# Minibinder swaps against a DUF4249 family protein

The target is a bacterial DUF4249 family protein.

Target sequence: MKTLLKNLFFLVILTSFLGLSHSCKNNDPSVIKIYVRSASNQLVGDAQVIIVGDVNSNPTTNPYVDTLISNSSGFAQFNMAPYYDAAEKDQTVAYFDVFVKSDTKIAEGYIRSRKHTTAVESIFLPL

Starting binder: QNSLADQIMQALEAYIEAAKNGDPKEAREEAKRQIREIMKADDDEDERERRRLLRRFLRRLRRRQ

Computed backbone of the complex, before any changes:
Amino acid sequence: MKTLLKNLFFLVILTSFLGLSHSCKNNDPSVIKIYVRSASNQLVGDAQVIIVGDVNSNPTTNPYVDTLISNSSGFAQFNMAPYYDAAEKDQTVAYFDVFVKSDTKIAEGYIRSRKHTTAVESIFLPL
Amino acid sequence: QNSLADQIMQALEAYIEAAKNGDPKEAREEAKRQIREIMKADDDEDERERRRLLRRFLRRLRRRQ
């Protein structure tokens, strides 16, 4: 009986250890990355970039607005943690209208975001 | 003191209320038009003009109720 108890004890410890390993959460950041491009496909810095939650999407996106300026590499990168931290736990997908402005030129686009991923889209300014 | 983001959020909230009794697709397109107009008014001269445009948009939506 001592050997059976010892084996059962090791089995319980091993099973508990495996359970802890399987409970790891995904910690990848939630990011929207918007490239701003000219009509000739050149990257555009110093452009205003705005994302707006599409509250009529399916599944629905919560009301949300954020603004950034595109950097010298021609993109704006939004940290979506504030959006998903305020969302319900089952809200793992969201849809955003995207607006960009450089000088007098305005363009819009649309992007789907998923929690713990980086979503990437290019928005082309008109001529 | 309303930032550009705050003005756009106010337009979005007004659209949500107006869409409850109307066509949500039409209301969304109108809201997007207003956002573009708010962005066009984004020179240093006219925070007051952006607020004026927003107030006009909100009055229009209320009259449809």

All structures and binding effects here are computed, not measured.

## L4R and D42Q

Under L4R and D42Q, the interface is predicted to become much weaker. The binder's Leu4, in helix 1, rests on target Ile50, while its loop residue Asp42 only grazes target Gln48 and Lys101. The variant cannot be placed reliably. Putting a charge against Ile50 may be the cost, but the starting design stays the running best.

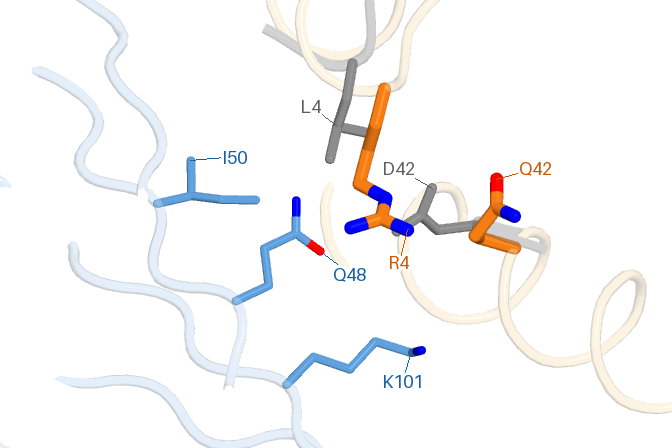
L4R and D42Q near target Gln48, Ile50 and Lys101, with old side chains gray, new ones orange and target residues blue. Only one of the repeated predictions is pictured each time, with dashes for its possible hydrogen bonds; the text goes by what most predictions agree on, which may be fewer bonds.

## L12M and M39A

The modelled grip of the L12M, M39A variant loosens sharply. Binder Leu12 had covered target Val52 and Pro63, and Met39, in helix 2, had spanned target Ile50, Phe99, Val100 and Lys101. No dependable pose emerges. Alanine is probably too short to cover that patch, though neither swap is tested alone.

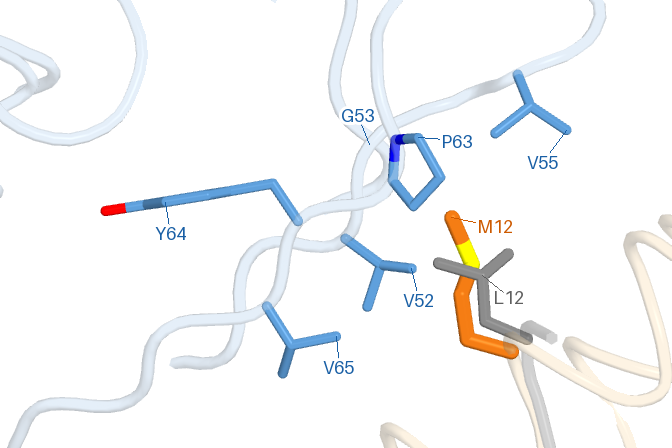
L12M beside target Val52, Val55, Pro63 and Val65.

## R51Q

Against the target, R51Q makes for an essentially unchanged binder in the predictions. Neither arginine nor glutamine at this helix 3 position keeps a contact with the target, and the swap is not kept.

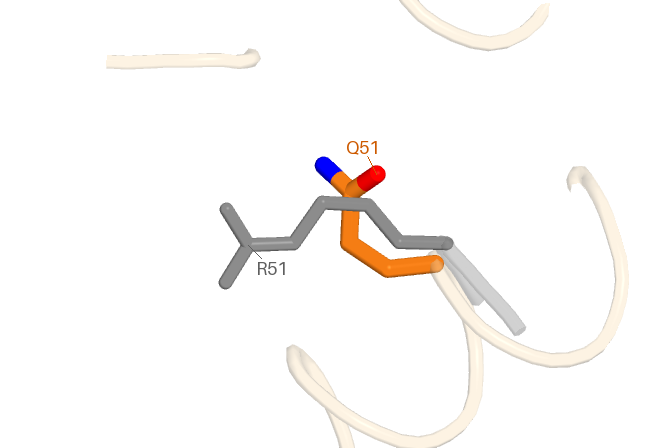
R51Q, with no target residue near enough to draw.

## A5K

Adding A5K should make predicted binding tighter. In helix 1, binder Ala5 scarcely reaches target Val65 and Thr67, whereas lysine lies against Val65. Its long hydrocarbon stem probably supplies packing that a methyl group cannot. This variant becomes the running best.

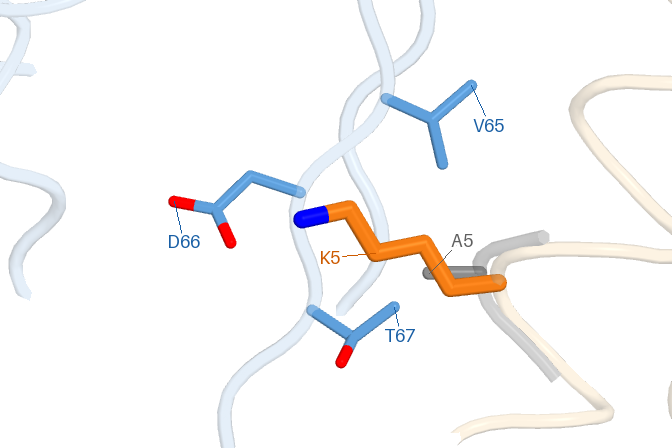
A5K beside target Val65, Asp66 and Thr67.

## R28Q

Under R28Q, the computed interface becomes much weaker. Binder Arg28, in helix 2, forms salt bridges with target Asp54 and Asp97, while glutamine offers a hydrogen bond to target Asn56 instead. Binder Lys32 pairs with Asp97, but Arg36 leaves target Ile106. In this pose, the neutral side chain apparently cannot make up for the lost charge pairs, so Arg28 stays.

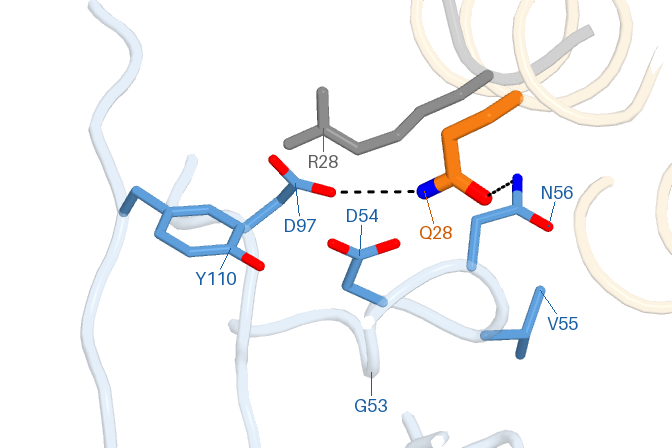
R28Q near target Asp54, Asn56 and Asp97.

## I35L and K40A

The grip of the I35L, K40A variant is predicted to loosen greatly. In helix 2, binder Ile35 had sat against target Val52 and Phe99, and Lys40 against target Ile106. The variant has no trustworthy pose. Leucine's different branching may fit poorly, or the lysine's packing may be missed.

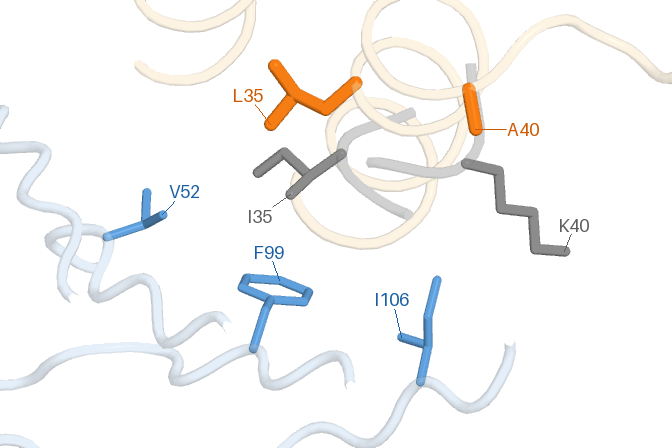
I35L and K40A laid onto the earlier pose, near target Val52, Phe99 and Ile106.

## A31F and A41L

Together, A31F and A41L make for a better predicted binder. Binder Ala31, in helix 2, has no lasting target contact, but phenylalanine reaches target Val52. Loop position 41 makes none before or after. Binder Met39 gains a backbone hydrogen bond to target Lys101, while Leu4, Arg28 and Ile35 lose some packing. The ring's cover of a hydrophobic strand residue is a plausible cause, though not isolated. Both swaps enter the running best.

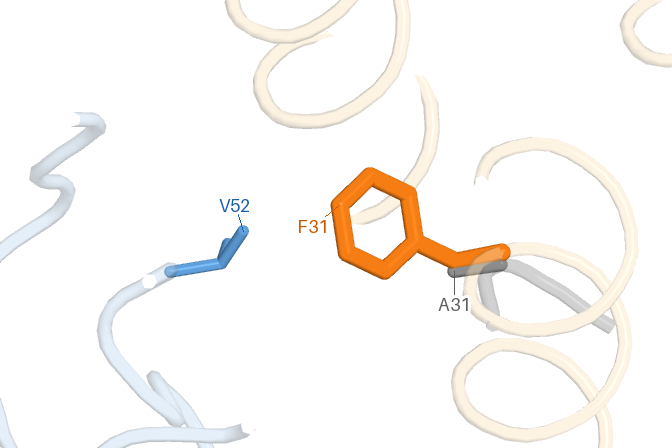
A31F beside target Val52.

## L12E and R28Q

Adding L12E and R28Q should tighten the modelled binding. The pose shifts, and binder position 12 moves from target Val52 and Pro63 to Val65. Gln28 gives up arginine's salt bridges, lies against target Asp54 and Val55, and hydrogen-bonds to the Val55 backbone. Binder Leu4 now meets target Gln48 and Lys101, and Tyr15 trades target Val55 and Asn56 for Pro63.

R28Q alone was costly earlier, so its value seems to depend on the surrounding residues and the pose. Both swaps join the running best.

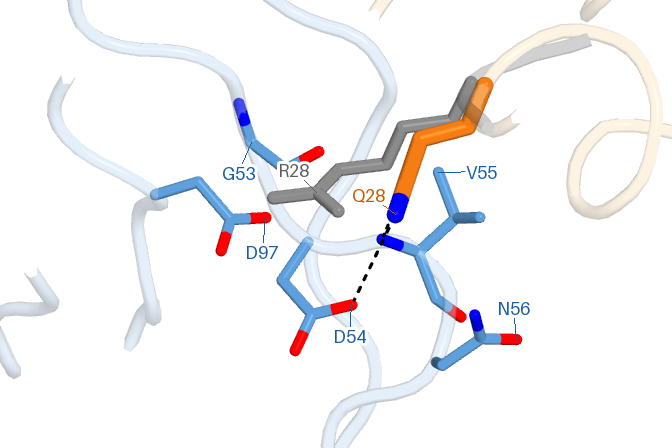
R28Q near target Asp54, Val55, Asn56 and Asp97, with the old binder laid onto the new pose.

## E12R and I16L

Under E12R and I16L, the predicted interface becomes neither stronger nor weaker. In helix 1, binder Arg12 keeps glutamate's packing on target Val65 and adds a hydrogen bond to its backbone. Leu16 touches target Pro63 as isoleucine did. Charge at position 12 seems to matter little, and neither swap is kept.

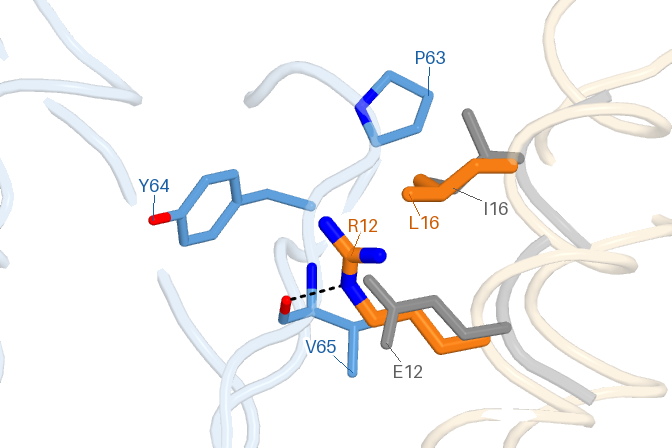
I16L and E12R beside target Pro63, Tyr64 and Val65.

## E12F and R36M

The computed grip of the E12F, R36M variant neither tightens nor loosens. Binder Phe12 extends from target Val65 to Pro63 and Tyr64. In helix 2, Met36 loses arginine's salt bridge with target Glu108 but still lies against it and Phe99, and also reaches Ile106. Extra packing may offset the lost charge pair. The running best stands.

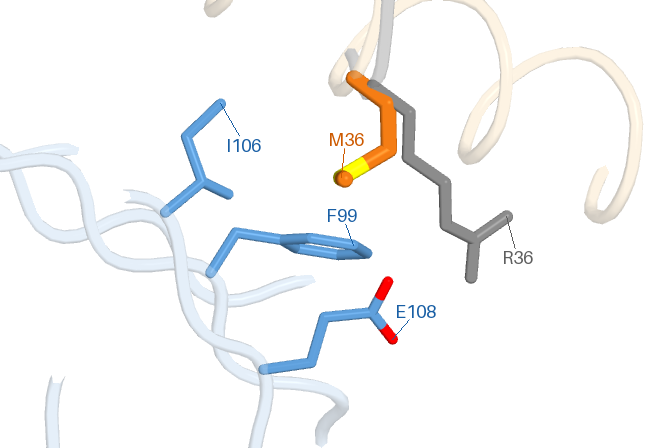
R36M beside target Phe99, Ile106 and Glu108.

## M9S

M9S makes for a far worse predicted binder. In the running best, binder Met9 has no steady target contact, and serine has none either. Elsewhere, binder Leu41 loses its backbone hydrogen bond to target Lys101, and Gln28 gains one to the backbone of target Gly53. The contacts do not explain so large a loss, though serine's lower helix propensity could unsettle helix 1.

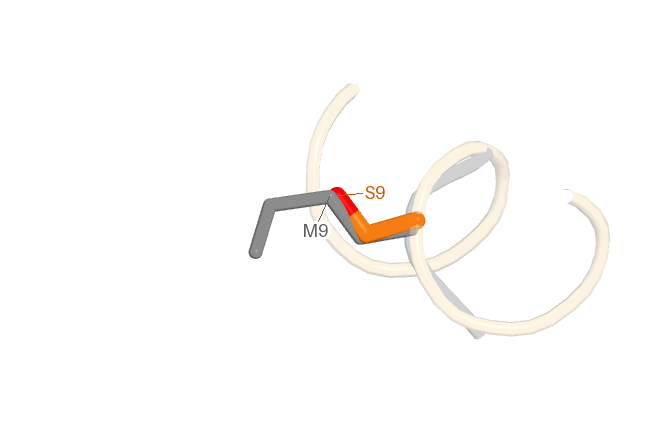
M9S, with no target residue close enough to show.

## K5R and Y15H

Adding K5R and Y15H should make computed binding much weaker. Binder Arg5 rests on target Thr67, as lysine now does. His15, however, only brushes target Val55, where tyrosine had covered Pro63 and Val65. Binder Ala19 and Pro24 also lose their packing. The smaller, more polar ring is the likelier culprit, although the swaps are not separated.

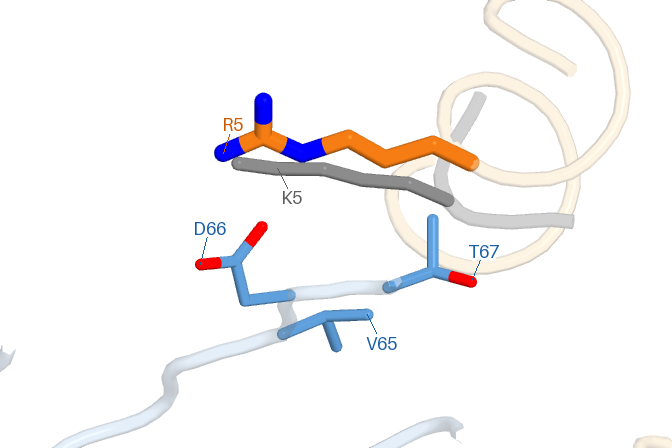
K5R near target Val65, Asp66 and Thr67, with the old binder laid onto the new pose.

## L4R and I8V

Under L4R and I8V, the modelled interface becomes weaker. Binder Leu4 had packed against target Gln48 and Lys101. Arginine hydrogen-bonds to Gln48 but brings its positive charge close to that of Lys101. One helical turn along, the shorter Val8 loses isoleucine's contact with target Ile50. Repulsion and lost packing could both contribute.

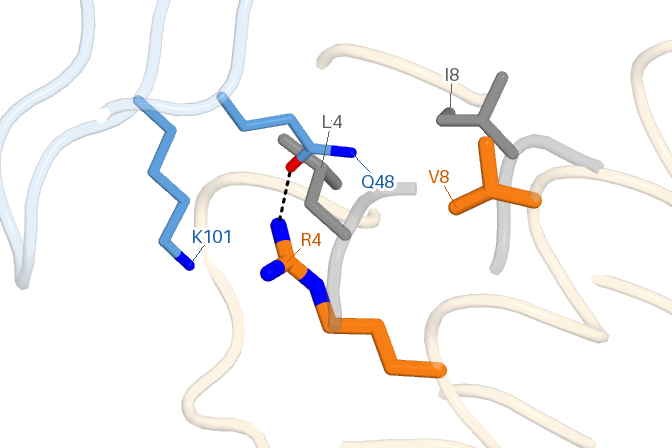
L4R and I8V near target Gln48 and Lys101, with the old binder laid onto the new pose.

## L4V and K5P

The predicted grip of the L4V, K5P variant loosens considerably. Binder Val4 and Pro5 merely skim target Gln48, giving up Leu4's packing on Gln48 and Lys101 and Lys5's on Thr67. Both side chains are shorter, and proline may also distort the start of helix 1.

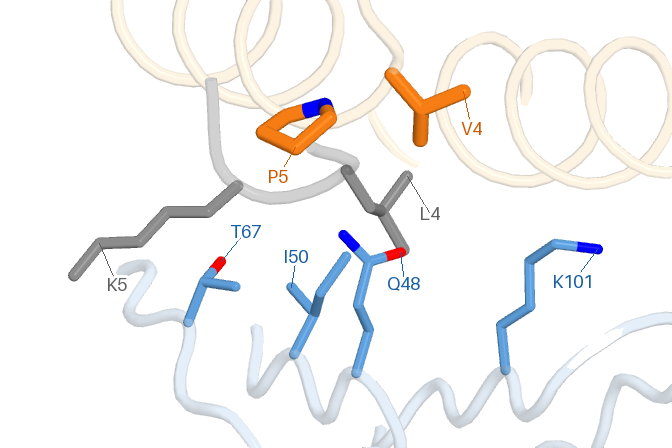
L4V and K5P near target Gln48, Ile50, Thr67 and Lys101.

## E12S and K40A

E12S with K40A makes for a roughly unchanged binder in the model. Binder Ser12 still touches target Val65, and Ala40 gives up only a glancing contact with target Ile106. Neither long side chain seems needed in this pose. That casts suspicion on I35L in the earlier pairing with K40A, although the pose has since moved. Neither swap is kept.

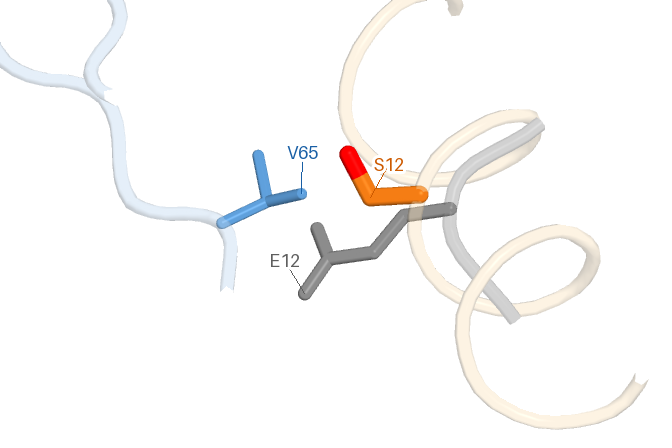
E12S beside target Val65.

## K32T and R36Q

Adding K32T and R36Q should weaken predicted binding greatly. Binder Lys32 and Arg36 had flanked target Phe99, forming salt bridges with target Asp97 and Glu108 respectively. The variant finds no reliable pose. Since methionine was tolerated at 36 alongside E12F, the cause may be the loss of Lys32, or of both charges together.

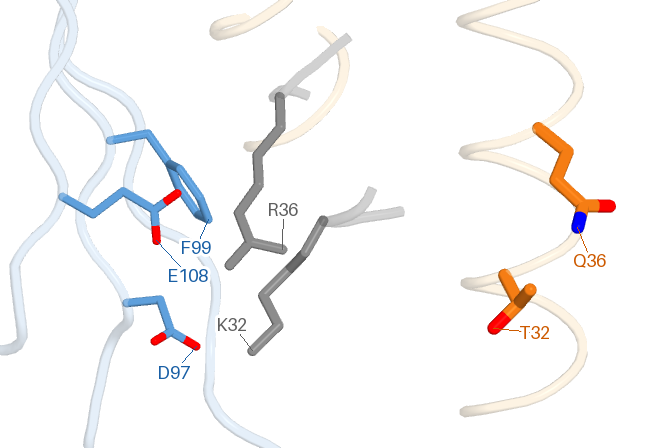
K32T and R36Q laid onto the earlier pose, near target Asp97, Phe99 and Glu108.

## R50A

Under R50A, the computed interface stays about as strong. This helix 3 position of the binder has no persistent target contact with either side chain, and the running best stands.

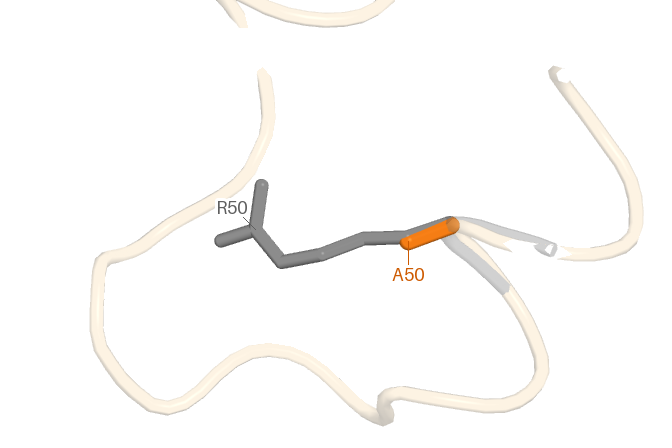
R50A, with no target residue in drawing range.

## M39F and D43E

The modelled grip of the M39F, D43E variant holds about level. Binder Phe39 keeps methionine's packing on target Phe99, Lys101 and Ile106 and adds Ile50 and Val100, but loses the backbone hydrogen bond to Lys101. In the loop, Glu43 trades aspartate's salt bridge with Lys101 for contact with target Thr104 and Ile106. Gains and losses may cancel, and neither swap is kept.

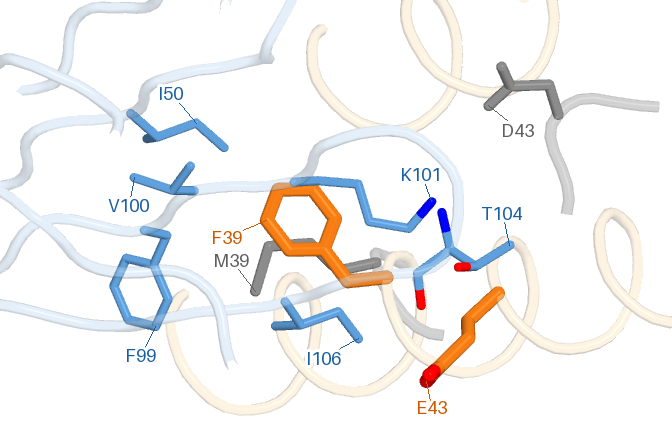
M39F and D43E near target Ile50, Phe99, Lys101, Thr104 and Ile106.

## Q28K and D42Y

Q28K and D42Y make for a worse predicted binder. Binder Lys28 restores salt bridges with target Asp54 and Asp97 but gives up glutamine's packing and its hydrogen bond to the Val55 backbone. Position 42 stays marginal, brushing target Gln48 instead of Thr104. The pose shifts, taking binder Leu4 off target Gln48 and Lys101. The salt bridges may favor a placement that suits the rest of this design less well, though D42Y could share the blame.

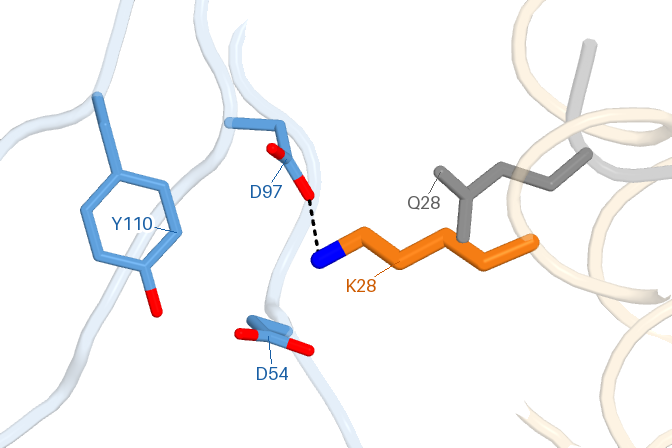
Q28K near target Asp54, Asp97 and Tyr110, with the old binder laid onto the new pose.

## The resulting design

The best design overall carries A5K, L12E, R28Q, A31F and A41L. It is predicted to bind far better than the starting design, and its interface is modelled with confidence.

Its sequence: QNSLKDQIMQAEEAYIEAAKNGDPKEAQEEFKRQIREIMKLDDDEDERERRRLLRRFLRRLRRRQ

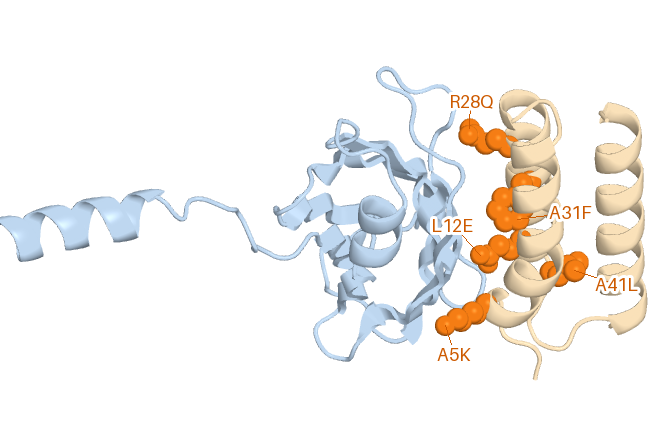
The whole complex, with the target pale blue, the binder pale orange and side chains that differ from the start as orange spheres.

## What this target wants

The predictions favor hydrophobic cover of the target's strands. In binder helix 2, that means Phe31 on target Val52 and Val65, Ile35 on Ile50 and Phe99, and methionine or phenylalanine at 39 against Phe99, Lys101 and Ile106. In helix 1, they favor Leu4 by target Gln48 and Lys101, Lys5 by Thr67, Ile8 on Ile50 and Tyr15 over Pro63 and Val65.

Among polar contacts, they favor binder Lys32 paired with target Asp97, and arginine or methionine at 36 near Glu108. Position 28 depends on context, with arginine preferred in the early pose and glutamine in the later one. In that later pose, position 12 accepts charged, aromatic or small residues, and the helix 3 sites tested appear indifferent.

The predictions argue against arginine at binder position 4, proline at 5, shorter side chains at 4, 8, 15 or 39, and removing both charges at 32 and 36, though all of this evidence comes from paired swaps. They also disfavor serine in place of Met9, even where that residue has no steady contact with the target.